Biochemist: The target's N-terminal methionine sits against the light chain of this antibody Fv. The target is a bacterial CASTOR ACT domain-containing protein.

Target sequence: MKLKTLDQELSVCKVVSISDIDLNGKFFFIGKTDEEISLVCLTSDVPENTTDRVDGWRTFRIEGVLDFSLIGILSEISKVLADNKIGIFVVSTYNTDYILVKKENLQKAQQALKASGYEVA

Starting design: VH: EVQLVQSGAEVKKPGSSVKVSCKASGYISSDDTVNWVRQAPGQGLEWMGEIFLDDGSEFYAQKFQGRVTITADKSTSTAYMELSSLRSEDTAVYYCAREYFSFESRETREYWGQGTTVTVSS VL: DIQMTQSPSSLSASVGDRVTITCRISENIYNLLAWYQQKPGKAPKLLIYAAKYLADGVPSRFSGSGSGTDFTLTISSLQPEDFATYYCQHTYSIPDTFGQGTKLEIK

Predicted complex (target, then binder):
């Protein structure tokens, strides 16, 4: 299974309003619920007025088509990282999953995934 | 149109090394991977390893770890596979395969070289 | 290493026949399976990727199905050019192992 390490440094934020988010950005995820508006974006694109933010994230993208009938693929990756005491934040899109790790854990995460037989680039 | 052309057949003695080249012509993406697969006479296909062209990451089957080296030269669009400490069991046809898969468009492109026969005999 | 078993190892069939080849895997590989066709003296050709998607230029008489540990390649109506050896391959974890092959011959 192929995982790609993206070059971008990301931040996980909370904002008060969607109007605080620059929707012209190249890479972001917005989660809106009845209780919060969450934003994952490039650290350089973080809005000035976030209510909370956590910087220093890097991400793996699962390479390939994730069919909704595929059970357990994310669970397996998460288990490898959890067994190595690496905390994660996950964003799922229609096509794939993005697994975020803190940048200080990136090399450890890559090594753990490679040792489990993943092709991490 | 992409074509992969491999170097010519080689006859080698046990204990020596072989380096097979695989040159691409036509448009190629830096997101491609190059795989090396061999096939002994009358046998099936055996995956040896691959290289990711974007960052140079290399992955090898454990069977070949320490004996095989896969490299790429982007300036000449050429990948190489070098197998050392050759034995008679390494007699095979060696193929390169170049692969690109776009998860967004679900397009796949896969191109194979013609194969390079390597014969190891004393 | 993941074990891959193709069935049958060989079969004879006539033009127009429906043919089914199976690949059984020792552990769950999700949909990370490809099917290849190889004719004597030629490089393999990708037919199916991600268990069920046709590669570019592959005729629609080829189809793939399955997930997890059991996968099937089907040729709905054999043509003369379909007599070849067929391989499955997983890409779940290194090494990206091929099945042992299924030789499809003219009856």
């Amino acid at each position: 299974m192929k995982l790609k390490t993206l070059d971008q440094e990301l931040s996980v934020c909370k904002v008060v309003s969607i109007s605080d988010i620059d929707l012209n950005g190249k890479f972001f995820f917005i989660g809106k619920t009845d209780e919060e508006i969450s934003l994952v974006c490039l650290t350089s694109d973080v809005p000035e007025n976030t209510t909370d933010r956590v910087d220093g994230w890097r991400t793996f993208r699962i390479e390939g088509v994730l069919d909704f009938s595929l059970i357990g693929i994310l669970s397996e990756i998460s288990k490898v990282l959890a067994d190595n005491k690496i905390g994660i934040f996950v964003v799922s899109t229609y096509n794939t999953d993005y697994i975020l790790v803190k940048k200080e854990n990136l090399q450890k995460a890559q090594q753990a995934l490679k040792a489990s037989g993943y092709e991490v680039a | 149109e992409v074509q992969l052309v491999q170097s010519g057949a080689e006859v080698k003695k046990p204990g020596s090394s072989v380096k097979v080249s695989c040159k691409a012509s036509g448009y190629i993406s830096s997101d491609d991977t190059v795989n090396w697969v061999r096939q002994a006479p009358g046998q099936g296909l055996e995956w040896m390893g691959e290289i990711f062209l974007d960052d140079g990451s290399e992955f090898y089957a454990q069977k070949f770890q320490g004996r095989v080296t896969i490299t790429a030269d982007k300036s000449t669009s050429t990948a190489y596979m070098e197998l050392s400490s050759l034995r008679s069991e390494d007699t095979a046809v060696y193929y390169c395969a170049r692969e690109y898969f776009s998860f967004e468009s679900r397009e796949t492109r896969e191109y194979w070289g013609q194969g390079t026969t390597v014969t190891v005999s004393s | 290493d993941i074990q891959m078993t193709q069935s049958p190892s060989s079969l004879s069939a006539s033009v127009g026949d429906r043919v089914t080849i199976t690949c059984r895997i020792s552990e769950n590989i999700y949909n990370l399976l490809a099917w290849y066709q190889q004719k004597p003296g030629k490089a393999p050709k990708l037919l199916i990727y991600a268990a069920k998607y046709l590669a570019d230029g592959v005729p629609s008489r080829f189809s793939g199905s399955g997930s997890g540990t059991d996968f099937t390649l089907t040729i709905s109506s054999l043509q003369p050019e379909d007599f070849a050896t067929y391989y499955c391959q997983h890409t779940y974890s290194i090494p990206d192992t091929f099945g042992q092959g299924t030789k499809l011959e003219i009856k």

Structural biologist: The structures and binding effects here are all predictions, so experiments might disagree. Numbering is sequential along each chain. Binder residues carry HC or LC, for heavy or light chain, and the rest are the target's.

Biochemist: HC Arg106, in CDR-H3, only grazes target Val65, Tyr94 and Asn95. Is HC Arg106Gln expected to increase affinity?

Structural biologist: No change is expected. Glutamine settles against Val65 and Asn95, which suggests that this contact doesn't need a positive charge. The start remains our working design.

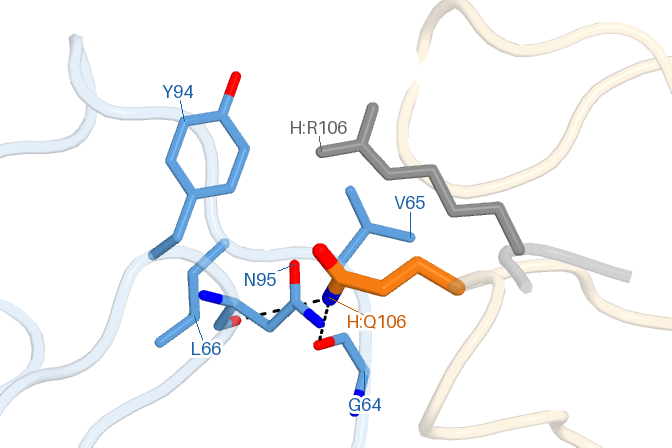
HC Arg106Gln near target Val65, Tyr94 and Asn95, with the old side chain gray, the new one orange and target residues blue. Here and below, any dashes link polar atoms that lie close in one sampled model; some don't hold up in repeat predictions, and the text doesn't count them.

Biochemist: HC Phe101, in the same loop, rests on target Gly64 and Val65. Is the HC Phe101Tyr variant a stronger binder or a weaker one?

Structural biologist: Neither; it's predicted to bind equivalently, so phenylalanine stays. Tyrosine keeps both contacts and adds a hydrogen bond to the Gly64 backbone, perhaps only repaying the cost of taking its hydroxyl out of water.

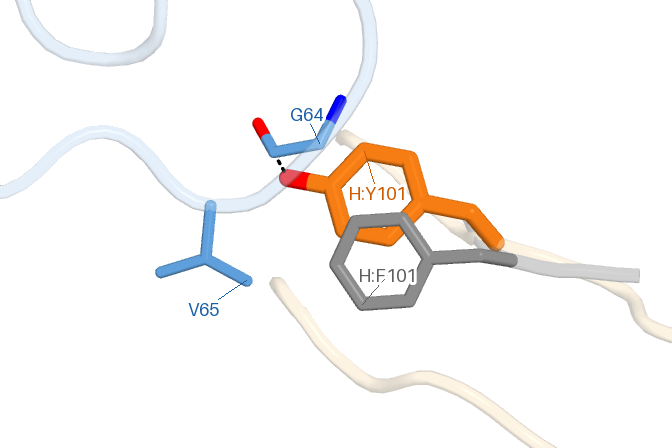
HC Phe101Tyr beside target Gly64 and Val65.

Biochemist: HC Asp31, in CDR-H1, forms a salt bridge with target Lys4. LC Tyr30, in CDR-L1, touches Met1, Ile71, Gly72, Ile73 and Glu76, hydrogen bonding to Glu76 and the Gly72 backbone. Does binding survive HC Asp31Lys + LC Tyr30Glu intact?

Structural biologist: No, predicted binding weakens greatly, and the variant can't be placed reliably on the target. Each substitution would bring like charges together, at Lys4 and Glu76, and an aromatic ring is lost too. Either could be responsible.

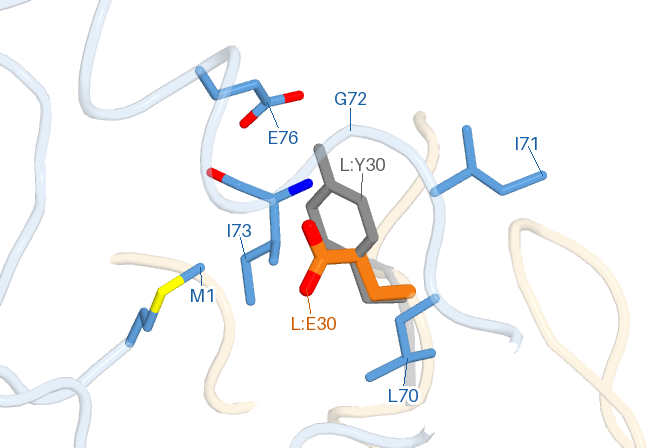
LC Tyr30Glu laid onto the earlier design's pose, near target Met1, Gly72, Ile73 and Glu76.

Biochemist: Back in CDR-H3, HC Phe101 covers target Gly64 and Val65, while HC Arg106 skims the surface nearby. Could HC Phe101Lys + HC Arg106Leu weaken the interaction?

Structural biologist: Yes, a large loss is predicted, with no dependable structure to inspect. Lysine may be a poor replacement for a flat ring lying over glycine, but I can't separate its effect from the leucine's.

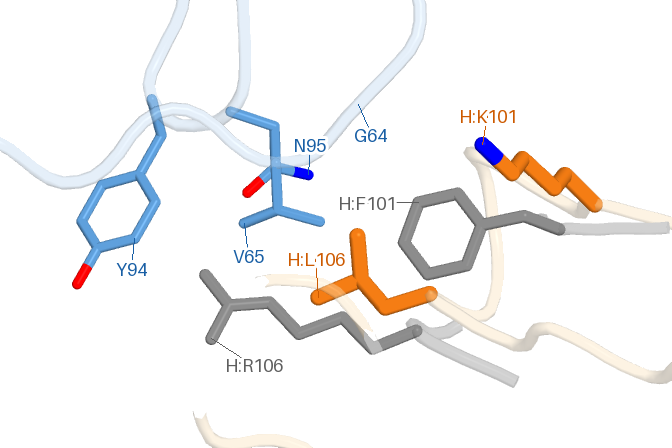
HC Phe101Lys + HC Arg106Leu with target Gly64, Val65, Tyr94 and Asn95.

Biochemist: HC Ser57, in CDR-H2, touches target Ala121, and LC Tyr30 has its hydrogen bonds to Gly72 and Glu76. Is binding better after HC Ser57Gly + LC Tyr30Lys, or not?

Structural biologist: It's predicted to be far worse, and the new contacts are uncertain. Both charges have now fared badly in place of LC Tyr30, so I suspect the ring matters, though each came with another substitution.

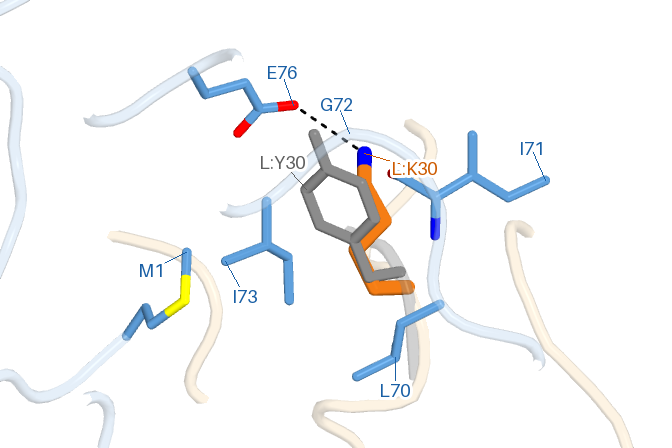
LC Tyr30Lys near target Met1, Gly72, Ile73 and Glu76.

Biochemist: In CDR-L3, LC Tyr92 touches target Met1 and Glu76, hydrogen bonding to Glu76 and, backbone to backbone, to Met1. LC Ile94 makes a backbone bond with Gly117 and leans on Glu119. How does LC Tyr92Phe + LC Ile94Arg compare with the working design?

Structural biologist: It's expected to underperform by a wide margin. Arginine might seem suited to Glu119, but no trustworthy binding arrangement emerges. Its length or the missing tyrosine hydroxyl could be at fault. We still have the starting design.

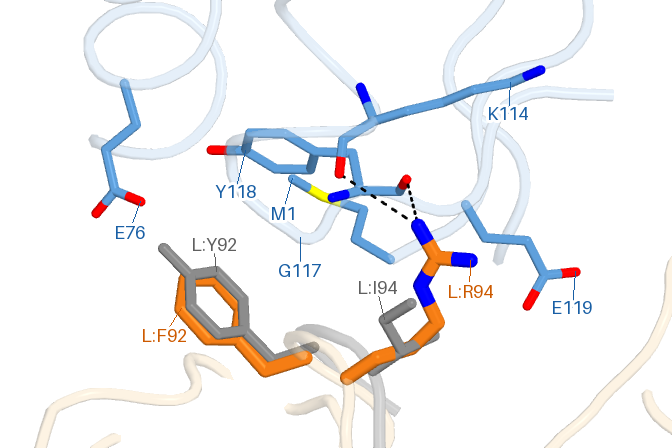
LC Tyr92Phe + LC Ile94Arg with target Met1, Glu76, Gly117 and Glu119.

Biochemist: HC Phe59, in CDR-H2, lies across target Lys114, Glu119 and Val120. Is HC Phe59Tyr expected to increase affinity?

Structural biologist: No, it's expected to stay level. Tyrosine hydrogen bonds to the Val120 backbone, while HC Phe101 loses contact with Val65. Small gains and losses may cancel, and the substitution isn't kept.

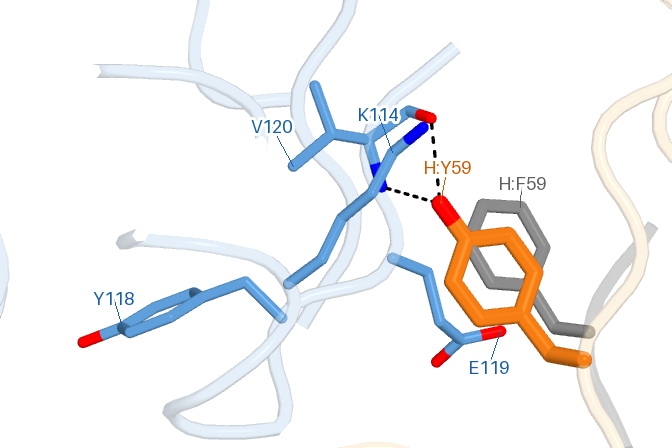
HC Phe59Tyr beside target Lys114, Glu119 and Val120.

Biochemist: Take that same phenylalanine, along with LC Tyr92 against target Met1 and Glu76. Is HC Phe59Tyr + LC Tyr92Met stronger or weaker than the working design?

Structural biologist: Neither, as modelled, so nothing carries forward. The Val120 hydrogen bond appears again, and methionine keeps both Met1 interactions but gives up Glu76. HC Arg106 gains hydrogen bonds to the Gly64 and Asn95 backbones, which may compensate.

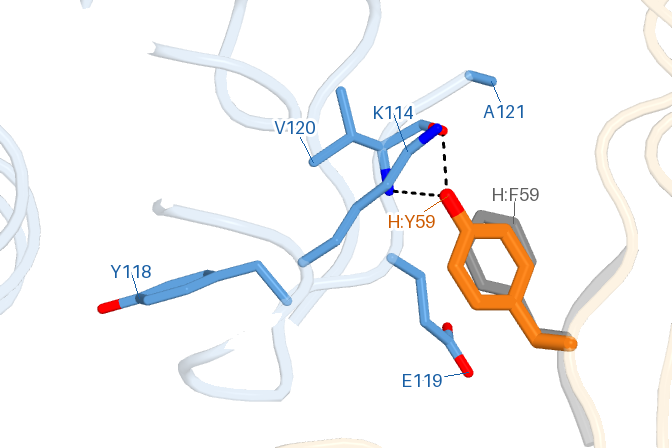
HC Phe59Tyr with target Lys114, Glu119, Val120 and Ala121.

Biochemist: HC Phe103, in CDR-H3, sits against target Arg61 and Thr96, and LC Ile94 meets Gly117 and Glu119. Is binding better after HC Phe103His + LC Ile94Val, or not?

Structural biologist: Better, the prediction says, and this becomes the working design. Histidine hydrogen bonds to Glu63, valine preserves the isoleucine's contacts, and HC Arg106 gains a bond to the Gly64 backbone. A polar ring plausibly suits the charged Arg61 and Glu63 patch, although neither substitution is tested alone.

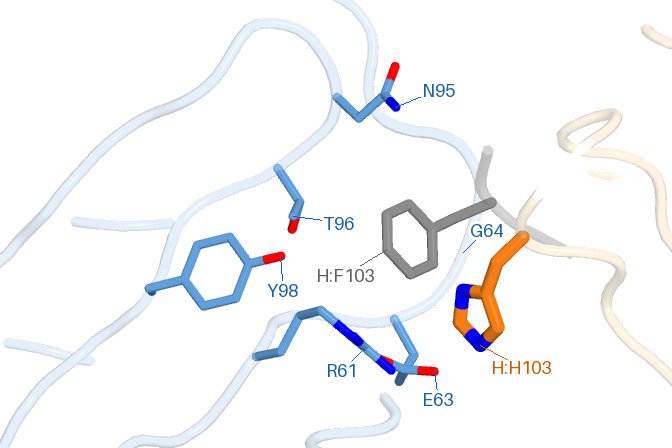
HC Phe103His near target Arg61, Glu63 and Thr96.

Biochemist: LC Asn31, in CDR-L1, bonds to the target's Val65 backbone and touches Leu70. LC Tyr92 still engages Met1 and Glu76. Could LC Asn31Trp + LC Tyr92Thr weaken the interaction?

Structural biologist: Yes, weaker binding is predicted. Tryptophan keeps the Val65 bond and reaches Leu66, Leu70 and Ile73, but LC Tyr30 loses its contact with Leu70. Threonine retains only the backbone bond to Met1. Those losses may outweigh the added hydrophobic contact.

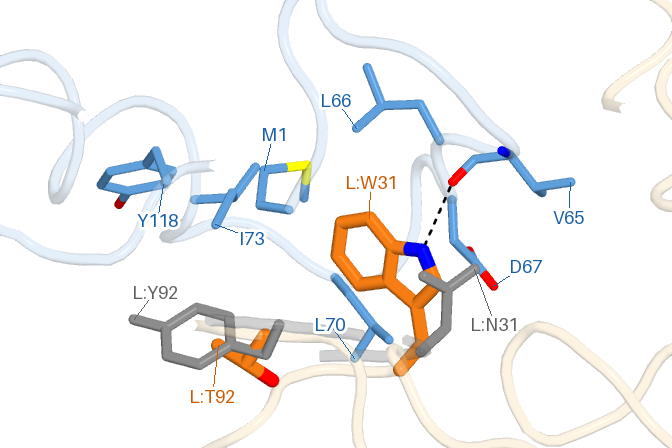
LC Asn31Trp + LC Tyr92Thr with target Met1, Val65, Leu66, Leu70 and Ile73.

Biochemist: HC Phe59 still spans target Lys114, Glu119 and Val120. How does HC Phe59Trp compare with the working design?

Structural biologist: It's expected to underperform. Tryptophan loses Val120, and other links break: the HC Glu50 salt bridge with Lys2, the HC His103 bond to Glu63 and the LC Val94 backbone bond to Gly117. Since tyrosine is tolerated, the bulkier double ring may be shifting the interface.

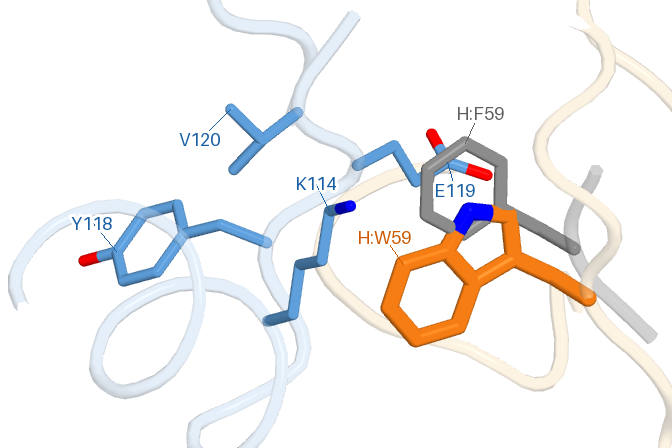
HC Phe59Trp beside target Lys114, Glu119 and Val120.

Biochemist: LC Ser93, in CDR-L3, touches target Gly117. Is LC Ser93Lys expected to increase affinity?

Structural biologist: Yes, a large increase is expected, and lysine joins the working design. It extends along Ser116, Gly117 and Tyr118, while LC Tyr92 regains close contact with Glu76. The longer chain covers more surface, and its charge may suit the backbone carbonyls where the target's helix ends.

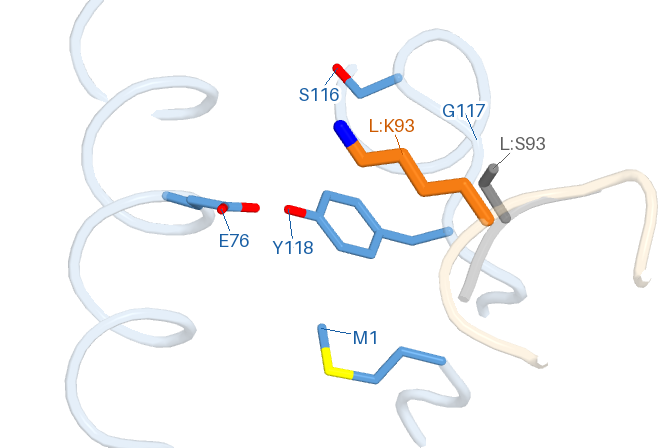
LC Ser93Lys near target Ser116, Gly117 and Tyr118.

Biochemist: HC Arg106 now rests on target Asn95, and LC Tyr92 bonds to Glu76 and the Met1 backbone. Is HC Arg106Gln + LC Tyr92Phe a stronger binder or a weaker one?

Structural biologist: Neither; computed binding is equivalent, and the pair isn't kept. Glutamine still touches Asn95. Phenylalanine keeps the Met1 bond and trades Glu76 for Tyr118, while LC Lys93 slips off Ser116. The hydroxyl looks dispensable, which points to arginine as the trouble in LC Tyr92Phe + LC Ile94Arg, though the surrounding sequence differs.

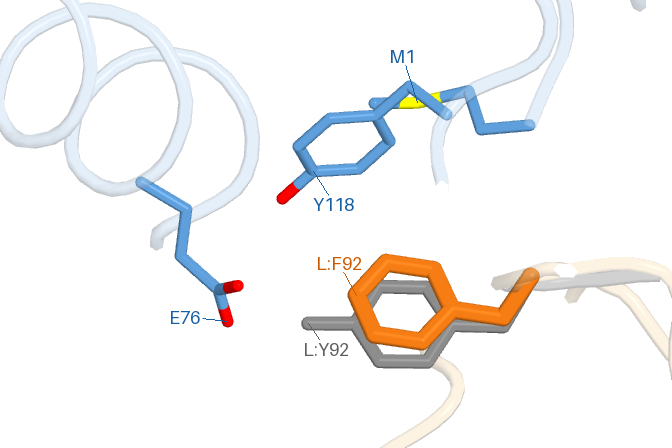
LC Tyr92Phe with target Met1, Glu76 and Tyr118.

Biochemist: With HC Arg106 against target Asn95 in this working design, does binding survive HC Arg106Gln alone?

Structural biologist: Yes, it's predicted to stay intact. Glutamine makes the same contact, again suggesting that the charge adds little. With no gain, arginine stays.

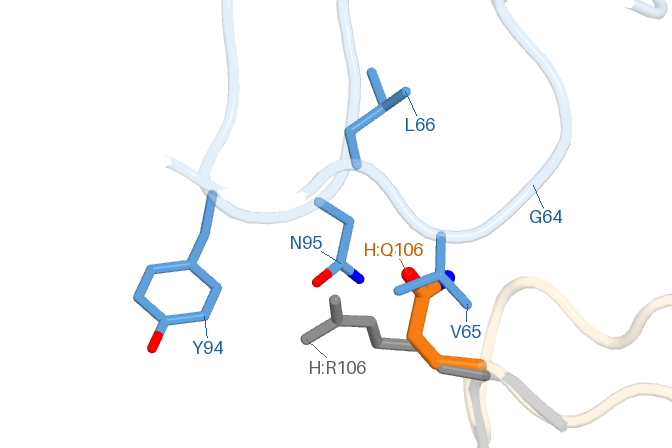
HC Arg106Gln near target Val65, Tyr94 and Asn95.

Biochemist: LC Lys93 runs along target Ser116, Gly117 and Tyr118. Could LC Lys93Gln weaken the interaction?

Structural biologist: Yes, it's expected to, so lysine stays. Glutamine hydrogen bonds to the Ser116 backbone and touches Gly117, but loses Tyr118. Both serine and glutamine trail lysine, so its reach, its charge or both probably matter.

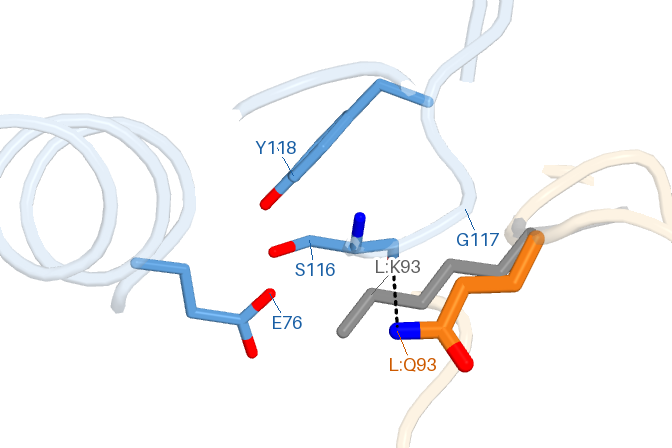
LC Lys93Gln beside target Ser116, Gly117 and Tyr118.

Biochemist: HC Thr108, in CDR-H3, has no lasting contact with the target. Is binding better after HC Thr108Ile, or not?

Structural biologist: Not better; the prediction is unchanged. Isoleucine doesn't engage the target consistently either, which probably explains it, and threonine stays.

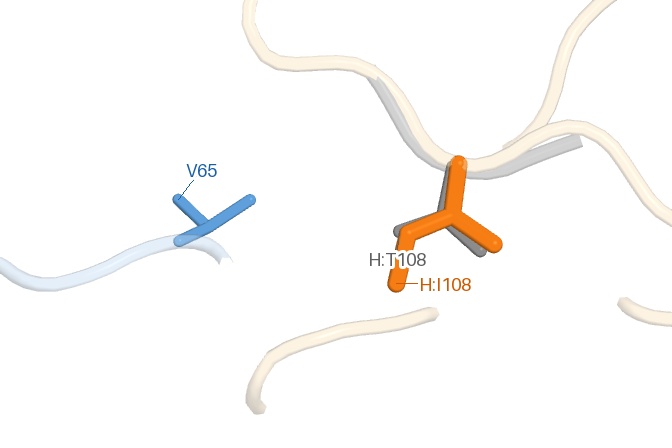
HC Thr108Ile with target Val65.

Biochemist: Which design comes out best overall?

Structural biologist: The one carrying HC Phe103His + LC Ser93Lys + LC Ile94Val. It's predicted to bind far better than the start, and its interface is modelled with confidence.

Final design: VH: EVQLVQSGAEVKKPGSSVKVSCKASGYISSDDTVNWVRQAPGQGLEWMGEIFLDDGSEFYAQKFQGRVTITADKSTSTAYMELSSLRSEDTAVYYCAREYFSHESRETREYWGQGTTVTVSS VL: DIQMTQSPSSLSASVGDRVTITCRISENIYNLLAWYQQKPGKAPKLLIYAAKYLADGVPSRFSGSGSGTDFTLTISSLQPEDFATYYCQHTYKVPDTFGQGTKLEIK

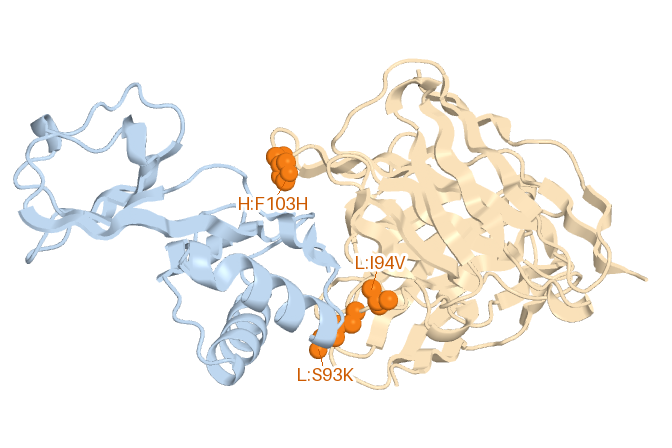
The final complex, with the target pale blue, the binder pale orange and side chains that differ from the start as orange spheres.

Biochemist: So what does this target want from a binder?

Structural biologist: The predictions favor a CDR-L3 whose backbone bonds to target Met1 and Gly117, with the long, positive LC Lys93 as the clearest single gain. They also favor the compact LC Val94 together with the polar HC His103, which bonds to Arg61 and Glu63 in the final model.

Acidic side chains meet the target's lysines: HC Asp31 and HC Asp54 pair with Lys4, and HC Glu50 and HC Glu99 with Lys2, though none is probed alone. Single aromatic rings appear to suit the sites of LC Tyr30, HC Phe59 and HC Phe101, with nothing gained from a hydroxyl on the latter two. LC Tyr92, HC Arg106 and HC Thr108 allow some variation.

The predictions argue against tryptophan in place of HC Phe59 and glutamine in place of LC Lys93. Less certainly, since the evidence comes from pairs, they argue against reversing the charge of HC Asp31, combining LC Asn31Trp + LC Tyr92Thr, or putting charged side chains where LC Tyr30, HC Phe101 and LC Val94 sit.